The target is the sulfurtransferase TusA: MGDATDIKPDSILDVKGLCCPMPVVKAKKAIDGLEQGQIMEIIGTDAGSKGDIPAWAKRAGHEFIGSTEENGGEVFHFFVKKG

The starting binder is a nanobody, numbered sequentially along its chain: EVQLVESGGGLVQPGGSLRLSCAASGRTDSILFTAWYRQAPGKGRELVAGIGESGSIYYADSVKGRFTISRDNAKNTLYLQMNSLRPEDTAVYYCAALTLEDDDDSGSSSDLRFYWGQGTLVTVSS

Co-folded model of the target and the binder:
Amino acid sequence: MGDATDIKPDSILDVKGLCCPMPVVKAKKAIDGLEQGQIMEIIGTDAGSKGDIPAWAKRAGHEFIGSTEENGGEVFHFFVKKG
Amino acid sequence: EVQLVESGGGLVQPGGSLRLSCAASGRTDSILFTAWYRQAPGKGRELVAGIGESGSIYYADSVKGRFTISRDNAKNTLYLQMNSLRPEDTAVYYCAALTLEDDDDSGSSSDLRFYWGQGTLVTVSS
């Protein structure tokens, strides 16, 4: 559902410290290098990504699997499956 | 494809206000991110304020509390209200849009594209 605790990604993208639109820009570039069905983990600190990453994934034809937070909500982990 | 046209620039005294407009046309439904950037003479281009696809809003630290970005989706127009202007705000202001566009096939491939307006000059001078 929105719980991603058991997901094992095929690729990890670190976009901590970057703000809109850079997390989406880098996510798109990285996922283009993956094969259909592979899962990318995106790690960031931009709160806007909580809405922007799922929205981008849907528009791009990928599956937004879920997300988690750590460090009291300072760091976000998003999981997207290449469609 | 998207076309962007800025307006509202001009000469203003320190402490004054201006409102910039950016009219968008074309495939505006493909826009993921829209923003104002600025470029001062001899400097690189910097993001001033932006709106993400989810409606999230970003401001550069240098303009927080003074500038307000907004958009009117019915008119496909992006605004930048600039208050308490300072000489260091002098720059050409560019409207920008980041789009995600399908290349040719039924959604199996897409490209990110940045579109820029021609720019509108803002001069803040006593």
């Amino acid at each position: 559902m929105g719980d991603a605790t058991d997901i094992k990604p095929d690729s990890i993208l670190d976009v901590k410290g970057l703000c809109c639109p850079m997390p989406v820009v880098k996510a798109k570039k990285a996922i283009d290098g993956l094969e259909q069905g592979q899962i990318m983990e995106i790690i960031g600190t931009d709160a806007g990504s909580k809405g922007d990453i799922p929205a981008w994934a849907k528009r791009a034809g990928h599956e937004f699997i879920g997300s988690t937070e750590e460090n009291g909500g300072e760091v976000f982990h998003f999981f997207v499956k290449k469609g | 494809e998207v076309q962007l046209v800025e307006s509202g620039g001009g000469l203003v005294q320190p402490g004054g206000s201006l409102r910039l407009s950016c009219a968008a046309s074309g495939r505006t439904d493909s826009i993921l991110f829209t923003a104002w950037y600025r470029q001062a003479p001899g400097k690189g281009r910097e993001l001033v304020a932006g709106i993400g696809e989810s409606g999230s809003i970003y401001y550069a630290d240098s303009v927080k509390g003074r500038f307000t970005i907004s958009r009117d989706n019915a008119k496909n127009t992006l605004y930048l209200q600039m208050n308490s202007l300072r000489p260091e705000d002098t720059a050409v202001y560019y409207c920008a849009a980041l789009t995600l566009e399908d290349d040719d096939d039924s959604g199996s491939s897409s490209d990110l594209r940045f579109y820029w307006g021609q720019g509108t000059l803002v001069t803040v001078s006593s």

Every structure and every verdict on binding here comes from a computed prediction, not a measurement.

The first design makes the edit E53Y in CDR2. The binder's Glu53 forms a salt bridge with TusA's Arg59, rests against Ala55 and Arg59, and shares a backbone hydrogen bond with Asp52. Predicted stability is about the same, so the starting design remains the incumbent. Tyrosine keeps the packing and hydrogen bond but loses the salt bridge, and the binder's Leu32 leaves Arg59. The ring may compensate for these losses.

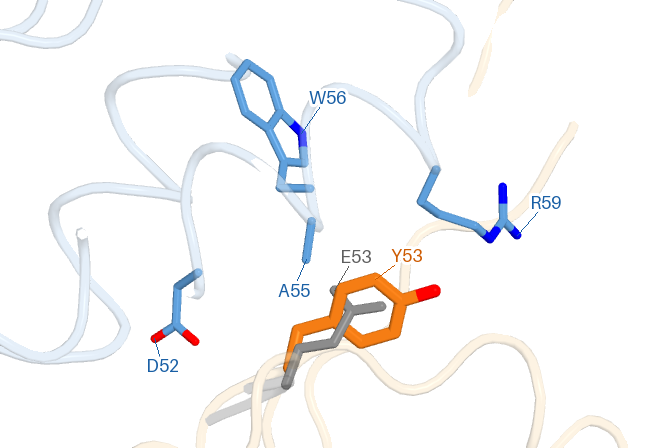
E53Y beside target Asp52, Ala55, Trp56 and Arg59, with the old side chain gray, the new one orange and target residues blue. Only one of the repeated predictions is pictured each time, with dashes for its possible hydrogen bonds; a bond that most other predictions lack is treated as absent in the text.

S110E changes a CDR3 serine that has a backbone hydrogen bond to target Lys28. The complex is predicted to be about as stable as before, and the serine stays. Glutamate makes the same bond, and its charge finds no new partner.

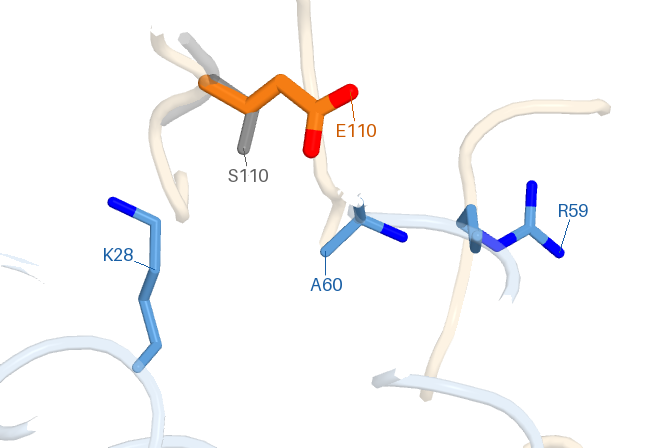
S110E with target Lys28, Arg59 and Ala60.

In CDR1, L32I alters a leucine lying against target Arg59. This edit is predicted to stabilize the complex, and the design becomes the incumbent. Isoleucine still meets Arg59, while the binder's Ser54 gains packing against target Asp52. Branching closer to the backbone may seat the neighboring loops better.

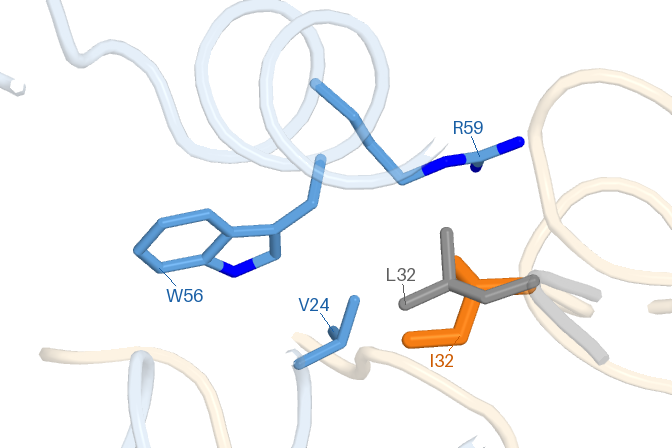
L32I with target Val24, Trp56 and Arg59.

E53D shortens the acidic residue that contacts target Asp52, Ala55 and Arg59. The prediction is essentially unchanged, and the edit is set aside. Aspartate preserves the hydrogen bond and salt bridge and adds packing against Arg59, but the binder's Leu100 loses target Lys28, perhaps an even trade.

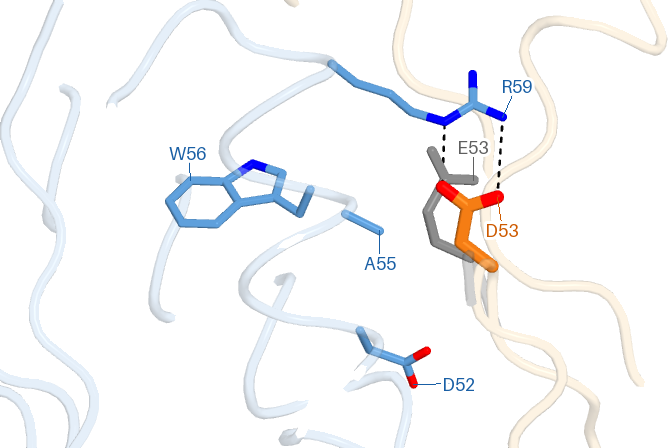
E53D with target Asp52, Ala55, Trp56 and Arg59.

Y58L replaces the CDR2 tyrosine resting on target Cys19. It is predicted to destabilize the complex and is dropped. Leucine touches target Cys20 instead, suggesting that a longer, flat ring fits this loop better.

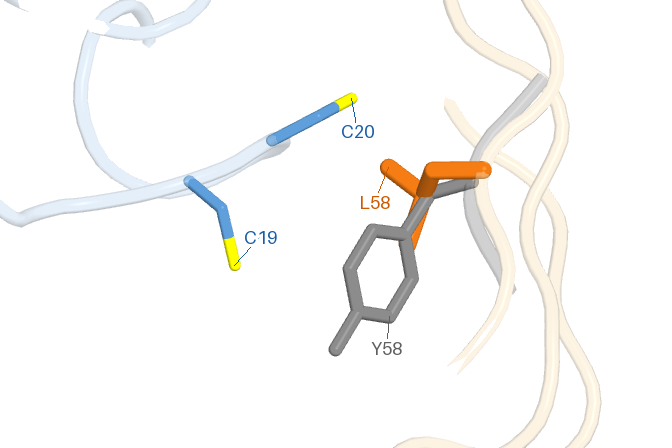
Y58L with target Cys19 and Cys20.

The next design combines I31W, F33A and Y58F. In the incumbent, Ile31 grazes target Arg59, Phe33 covers target Cys20 and Pro21, and Tyr58 meets target Cys19. A large destabilization is predicted, and the incumbent stands. The model cannot place this binder reliably, so there are no contacts to interpret, although removing the Phe33 ring is a plausible cause.

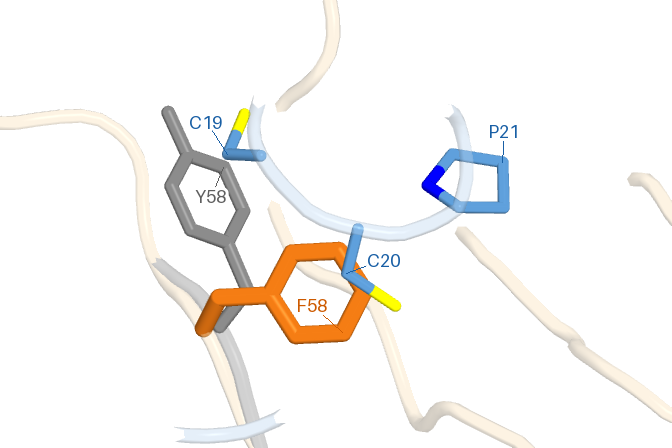
Y58F, laid onto the incumbent's pose, with target Cys19, Cys20 and Pro21.

F114W enlarges a CDR3 ring that only brushes target Pro21 in the incumbent. The change is predicted to stabilize the complex and is carried forward with L32I. Tryptophan now lies against Pro21, probably because its larger face spans the gap. Aromatic faces are generally good partners for proline rings.

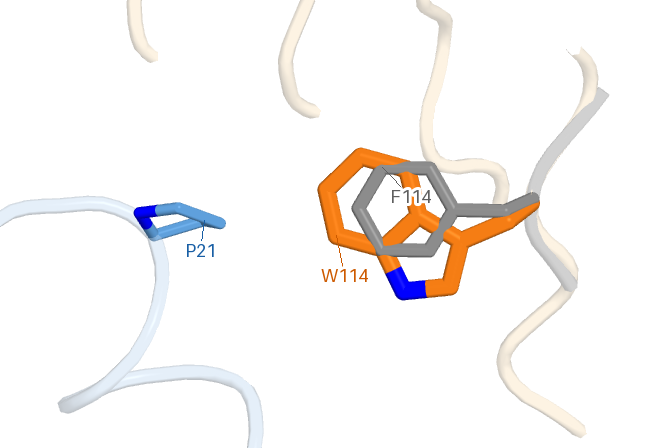
F114W with target Pro21.

L100W, D111Y and L112Q come together in CDR3. Leu100 sits against target Lys28, Arg59 and Ala60, Asp111 scarcely reaches Lys28, and Leu112 covers target Val25 and Lys28. The combination is predicted to destabilize the complex greatly and is discarded. Tryptophan adds target Trp56, but glutamine gives up Val25, and the binder's Asp29 loses its backbone bond to Arg59. Tyr111 stays peripheral. Crowding at position 100 or lost hydrophobic packing at 112 could be responsible.

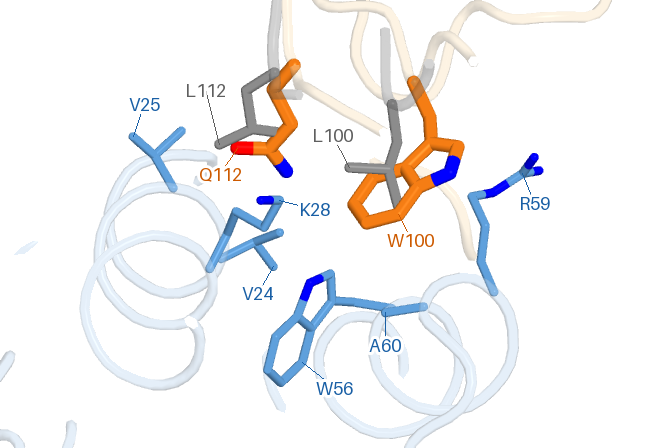
L100W and L112Q with target Val25, Lys28, Trp56, Arg59 and Ala60.

Another design joins D29E, F33N and E53L. Asp29 has a backbone bond to target Arg59, Phe33 covers target Cys20 and Pro21, and Glu53 pairs with Arg59's charge. Predicted stability falls sharply, so none is kept. Glu29 retains the bond, but asparagine loses Cys20, leucine cannot form the salt bridge, and the binder's Ile32 leaves Arg59. Since E53Y tolerates losing that bridge, the missing Phe33 ring is a reasonable suspect.

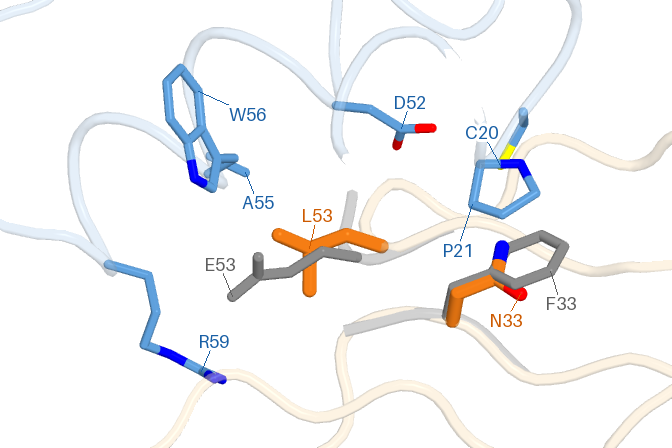
E53L and F33N with target Cys20, Pro21, Asp52, Ala55 and Arg59.

S30G, I31F and I32T rewrite the CDR1 stretch beside target Arg59, which Ser30 and Ile31 skim and Ile32 presses against. Together they are predicted to destabilize the complex severely, leaving the incumbent in place. Gly30 and Thr32 hydrogen-bond to Arg59, Thr32 reaches target Val24, and CDR2 gains contacts. However, the binder's Asp29 and Leu100 lose their interactions with Arg59, and its Ser56 leaves target Gly48. The new contacts may come at the expense of a better arrangement.

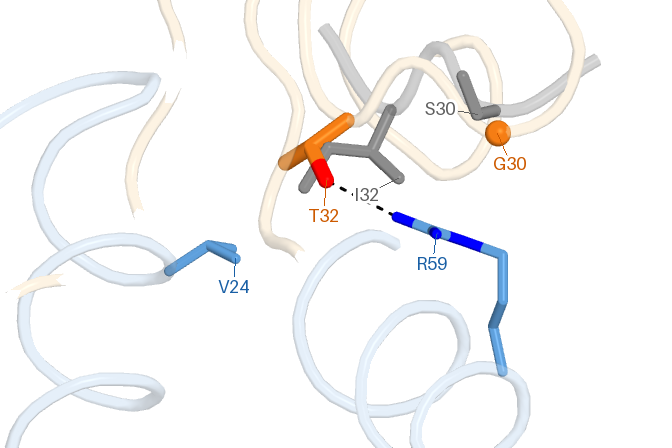
I32T and S30G with target Val24 and Arg59.

F33I changes only the ring covering target Cys20 and Pro21. This alone is predicted to destabilize the complex greatly, and phenylalanine stays. Isoleucine touches both residues, yet the binder's Glu53 and Ser54 lose their backbone bonds to target Asp52, and its Leu98 leaves Pro21. The ring appears to position the other loops in a way that hydrophobicity alone cannot.

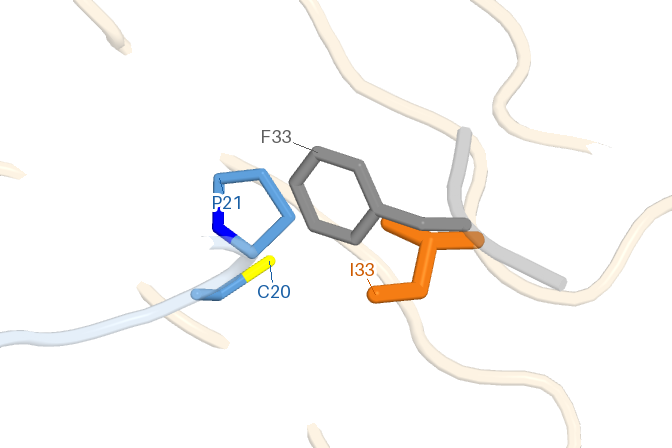
F33I with target Cys20 and Pro21.

Next come T34Q, S54G and L100W. Thr34 has no lasting target contact, Ser54 nestles against target Gly51 and Asp52 and hydrogen-bonds to the latter, and Leu100 meets target Lys28, Arg59 and Ala60. The modelled complex is far less stable, and the design is dropped. Gln34 stays out of contact and tryptophan adds target Trp56, while glycine keeps only a backbone bond and the binder's Glu53 loses its bond to Asp52. Removing the serine hydroxyl plausibly costs much, though its effect is not isolated.

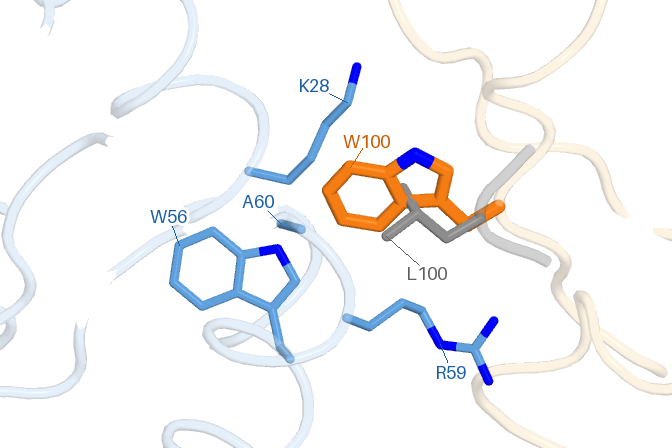
L100W with target Lys28, Trp56, Arg59 and Ala60.

T34M, L100F and R113Y alter two residues without steady target contacts, plus the leucine against target Lys28, Arg59 and Ala60. The set is predicted to destabilize the complex and is not adopted. Phenylalanine adds target Trp56, the binder's Asp111 gains a salt bridge to Lys28, and positions 34 and 113 remain unengaged. These contacts do not explain the decline.

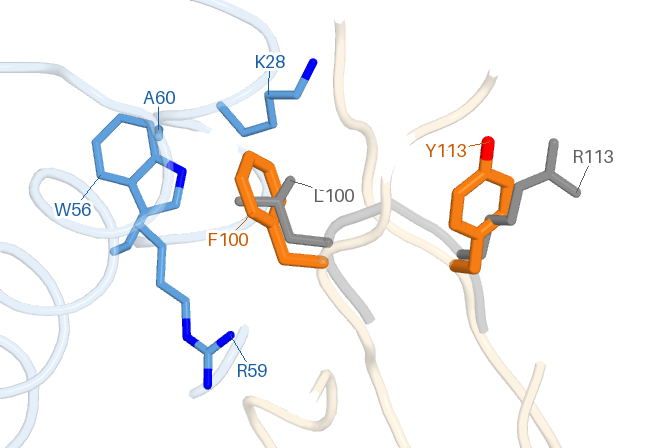
L100F and R113Y with target Lys28, Trp56, Arg59 and Ala60.

S30P replaces a CDR1 serine at the fringe of target Arg59. Strong destabilization is predicted, so serine remains. Proline itself rests on Arg59, but the binder's Asp29 and Ile32 lose their hold there, and its Leu100 leaves target Lys28. Proline's restricted backbone probably reshapes the loop.

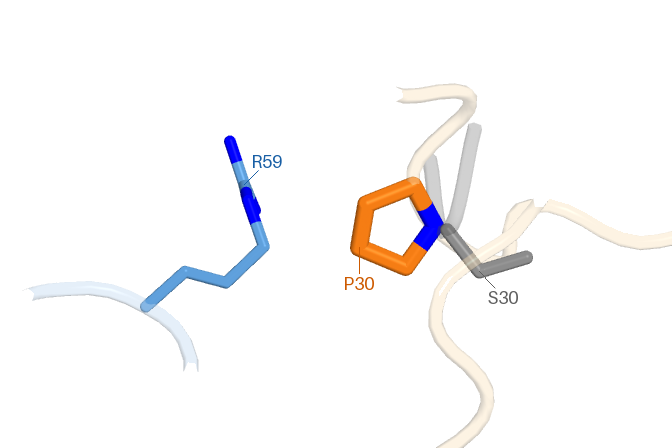
S30P with target Arg59.

G52F, S54G and L100W follow. The binder's Gly52 hardly contacts target Asp52, Ser54 hydrogen-bonds to that aspartate, and Leu100 lies against target Lys28, Arg59 and Ala60. The design is predicted to be much less stable in complex and is discarded. Phe52 reaches target Val24 and Asp52, and Trp100 adds target Trp56. Meanwhile Gly54 disengages, Glu53 loses target Asp52 and Ala55, and Ser56 loses target Gly48. Added bulk and the missing hydroxyl may together dislodge CDR2.

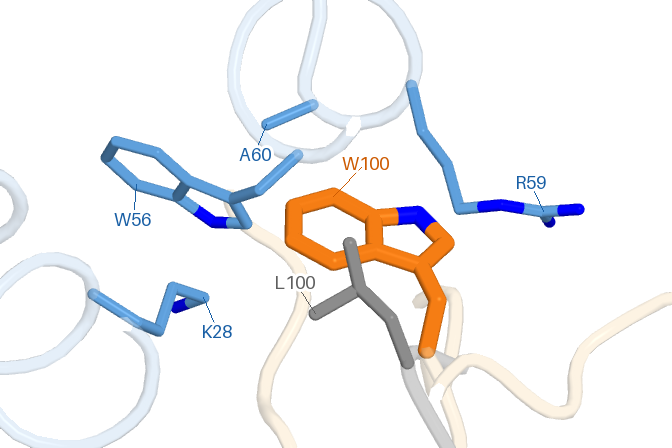
L100W beside target Lys28, Trp56, Arg59 and Ala60.

E53D now appears with D103T and D111E. Glu53 contacts target Asp52, Ala55 and Arg59, Asp103 has no regular target partner, and Asp111 grazes target Lys28. These edits are predicted to stabilize the complex, and all pass into the new incumbent. Asp53 adds packing against Arg59 and keeps the salt bridge. The binder's Ile31 gains a backbone bond to Arg59, and its Ser54 a bond to Asp52's backbone. Neither CDR3 edit adds a contact, yet E53D alone was neutral in an earlier incumbent, so the benefit may depend on the combination.

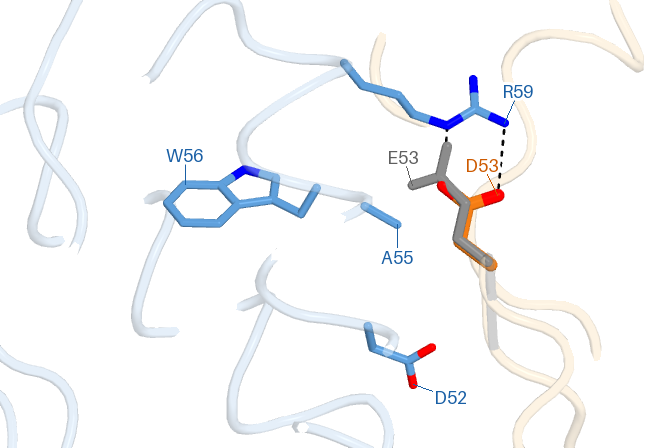
E53D beside target Asp52, Ala55, Trp56 and Arg59.

S54G, L100F and T103D change the serine against target Gly51 and Asp52, the leucine against target Lys28, Arg59 and Ala60, and a threonine with no steady contact. They are predicted to destabilize the complex greatly, and the incumbent holds. Phenylalanine keeps leucine's partners and Asp103 gains none, while glycine retains only a backbone bond to Asp52. This again points toward the serine, without proving it.

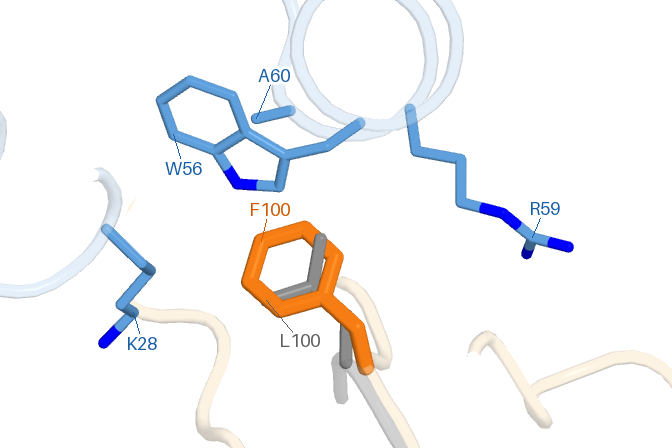
L100F with target Lys28, Trp56, Arg59 and Ala60.

D53E lengthens the aspartate that contacts target Asp52, Ala55 and Arg59. Predicted stability hardly moves, so aspartate stays. Glutamate makes the same contacts, although the binder's Ile31 loses its backbone bond to Arg59. The shorter acid therefore seems insufficient to explain the earlier gain.

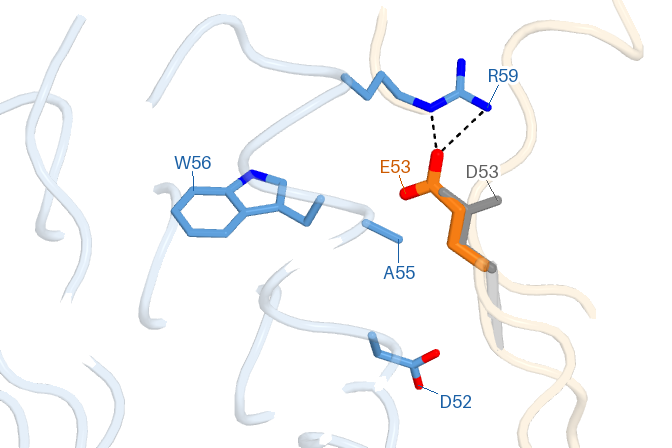
D53E with target Asp52, Ala55, Trp56 and Arg59.

The best design carries L32I, E53D, D103T, D111E and F114W, and is predicted to form a far more stable complex than the starting nanobody, with a confidently modelled interface: EVQLVESGGGLVQPGGSLRLSCAASGRTDSIIFTAWYRQAPGKGRELVAGIGDSGSIYYADSVKGRFTISRDNAKNTLYLQMNSLRPEDTAVYYCAALTLEDTDDSGSSSELRWYWGQGTLVTVSS

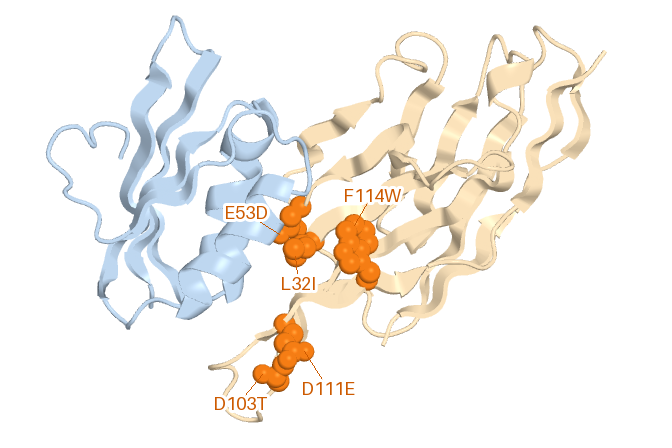
The final complex, with TusA pale blue, the binder pale orange and side chains that differ from the start as orange spheres.

Against TusA, the predictions favor aromatic side chains along the target's Cys19 to Pro21 loop: the binder's Phe33 above all, with Tyr58 and Trp114. Around target Asp52 they favor small hydrogen-bonding residues, supplied by Ser54 and Ser56. Target Arg59 is held by the CDR1 backbone, Ile32 and an acid at position 53, where either length serves and tyrosine is also tolerated. The binder's Leu100 and Leu112 cover the helical surface around target Val25, Lys28 and Ala60, supported by a backbone bond from position 110.

The predictions disfavor trading the rings at 33 or 58 for aliphatic side chains, and putting proline at 30. Every design with glycine at 54 or an aromatic residue at 100 also fares worse, although those edits always have companions. Overall, they favor added contacts that leave the hydrogen bonds to target Asp52 and Arg59 intact.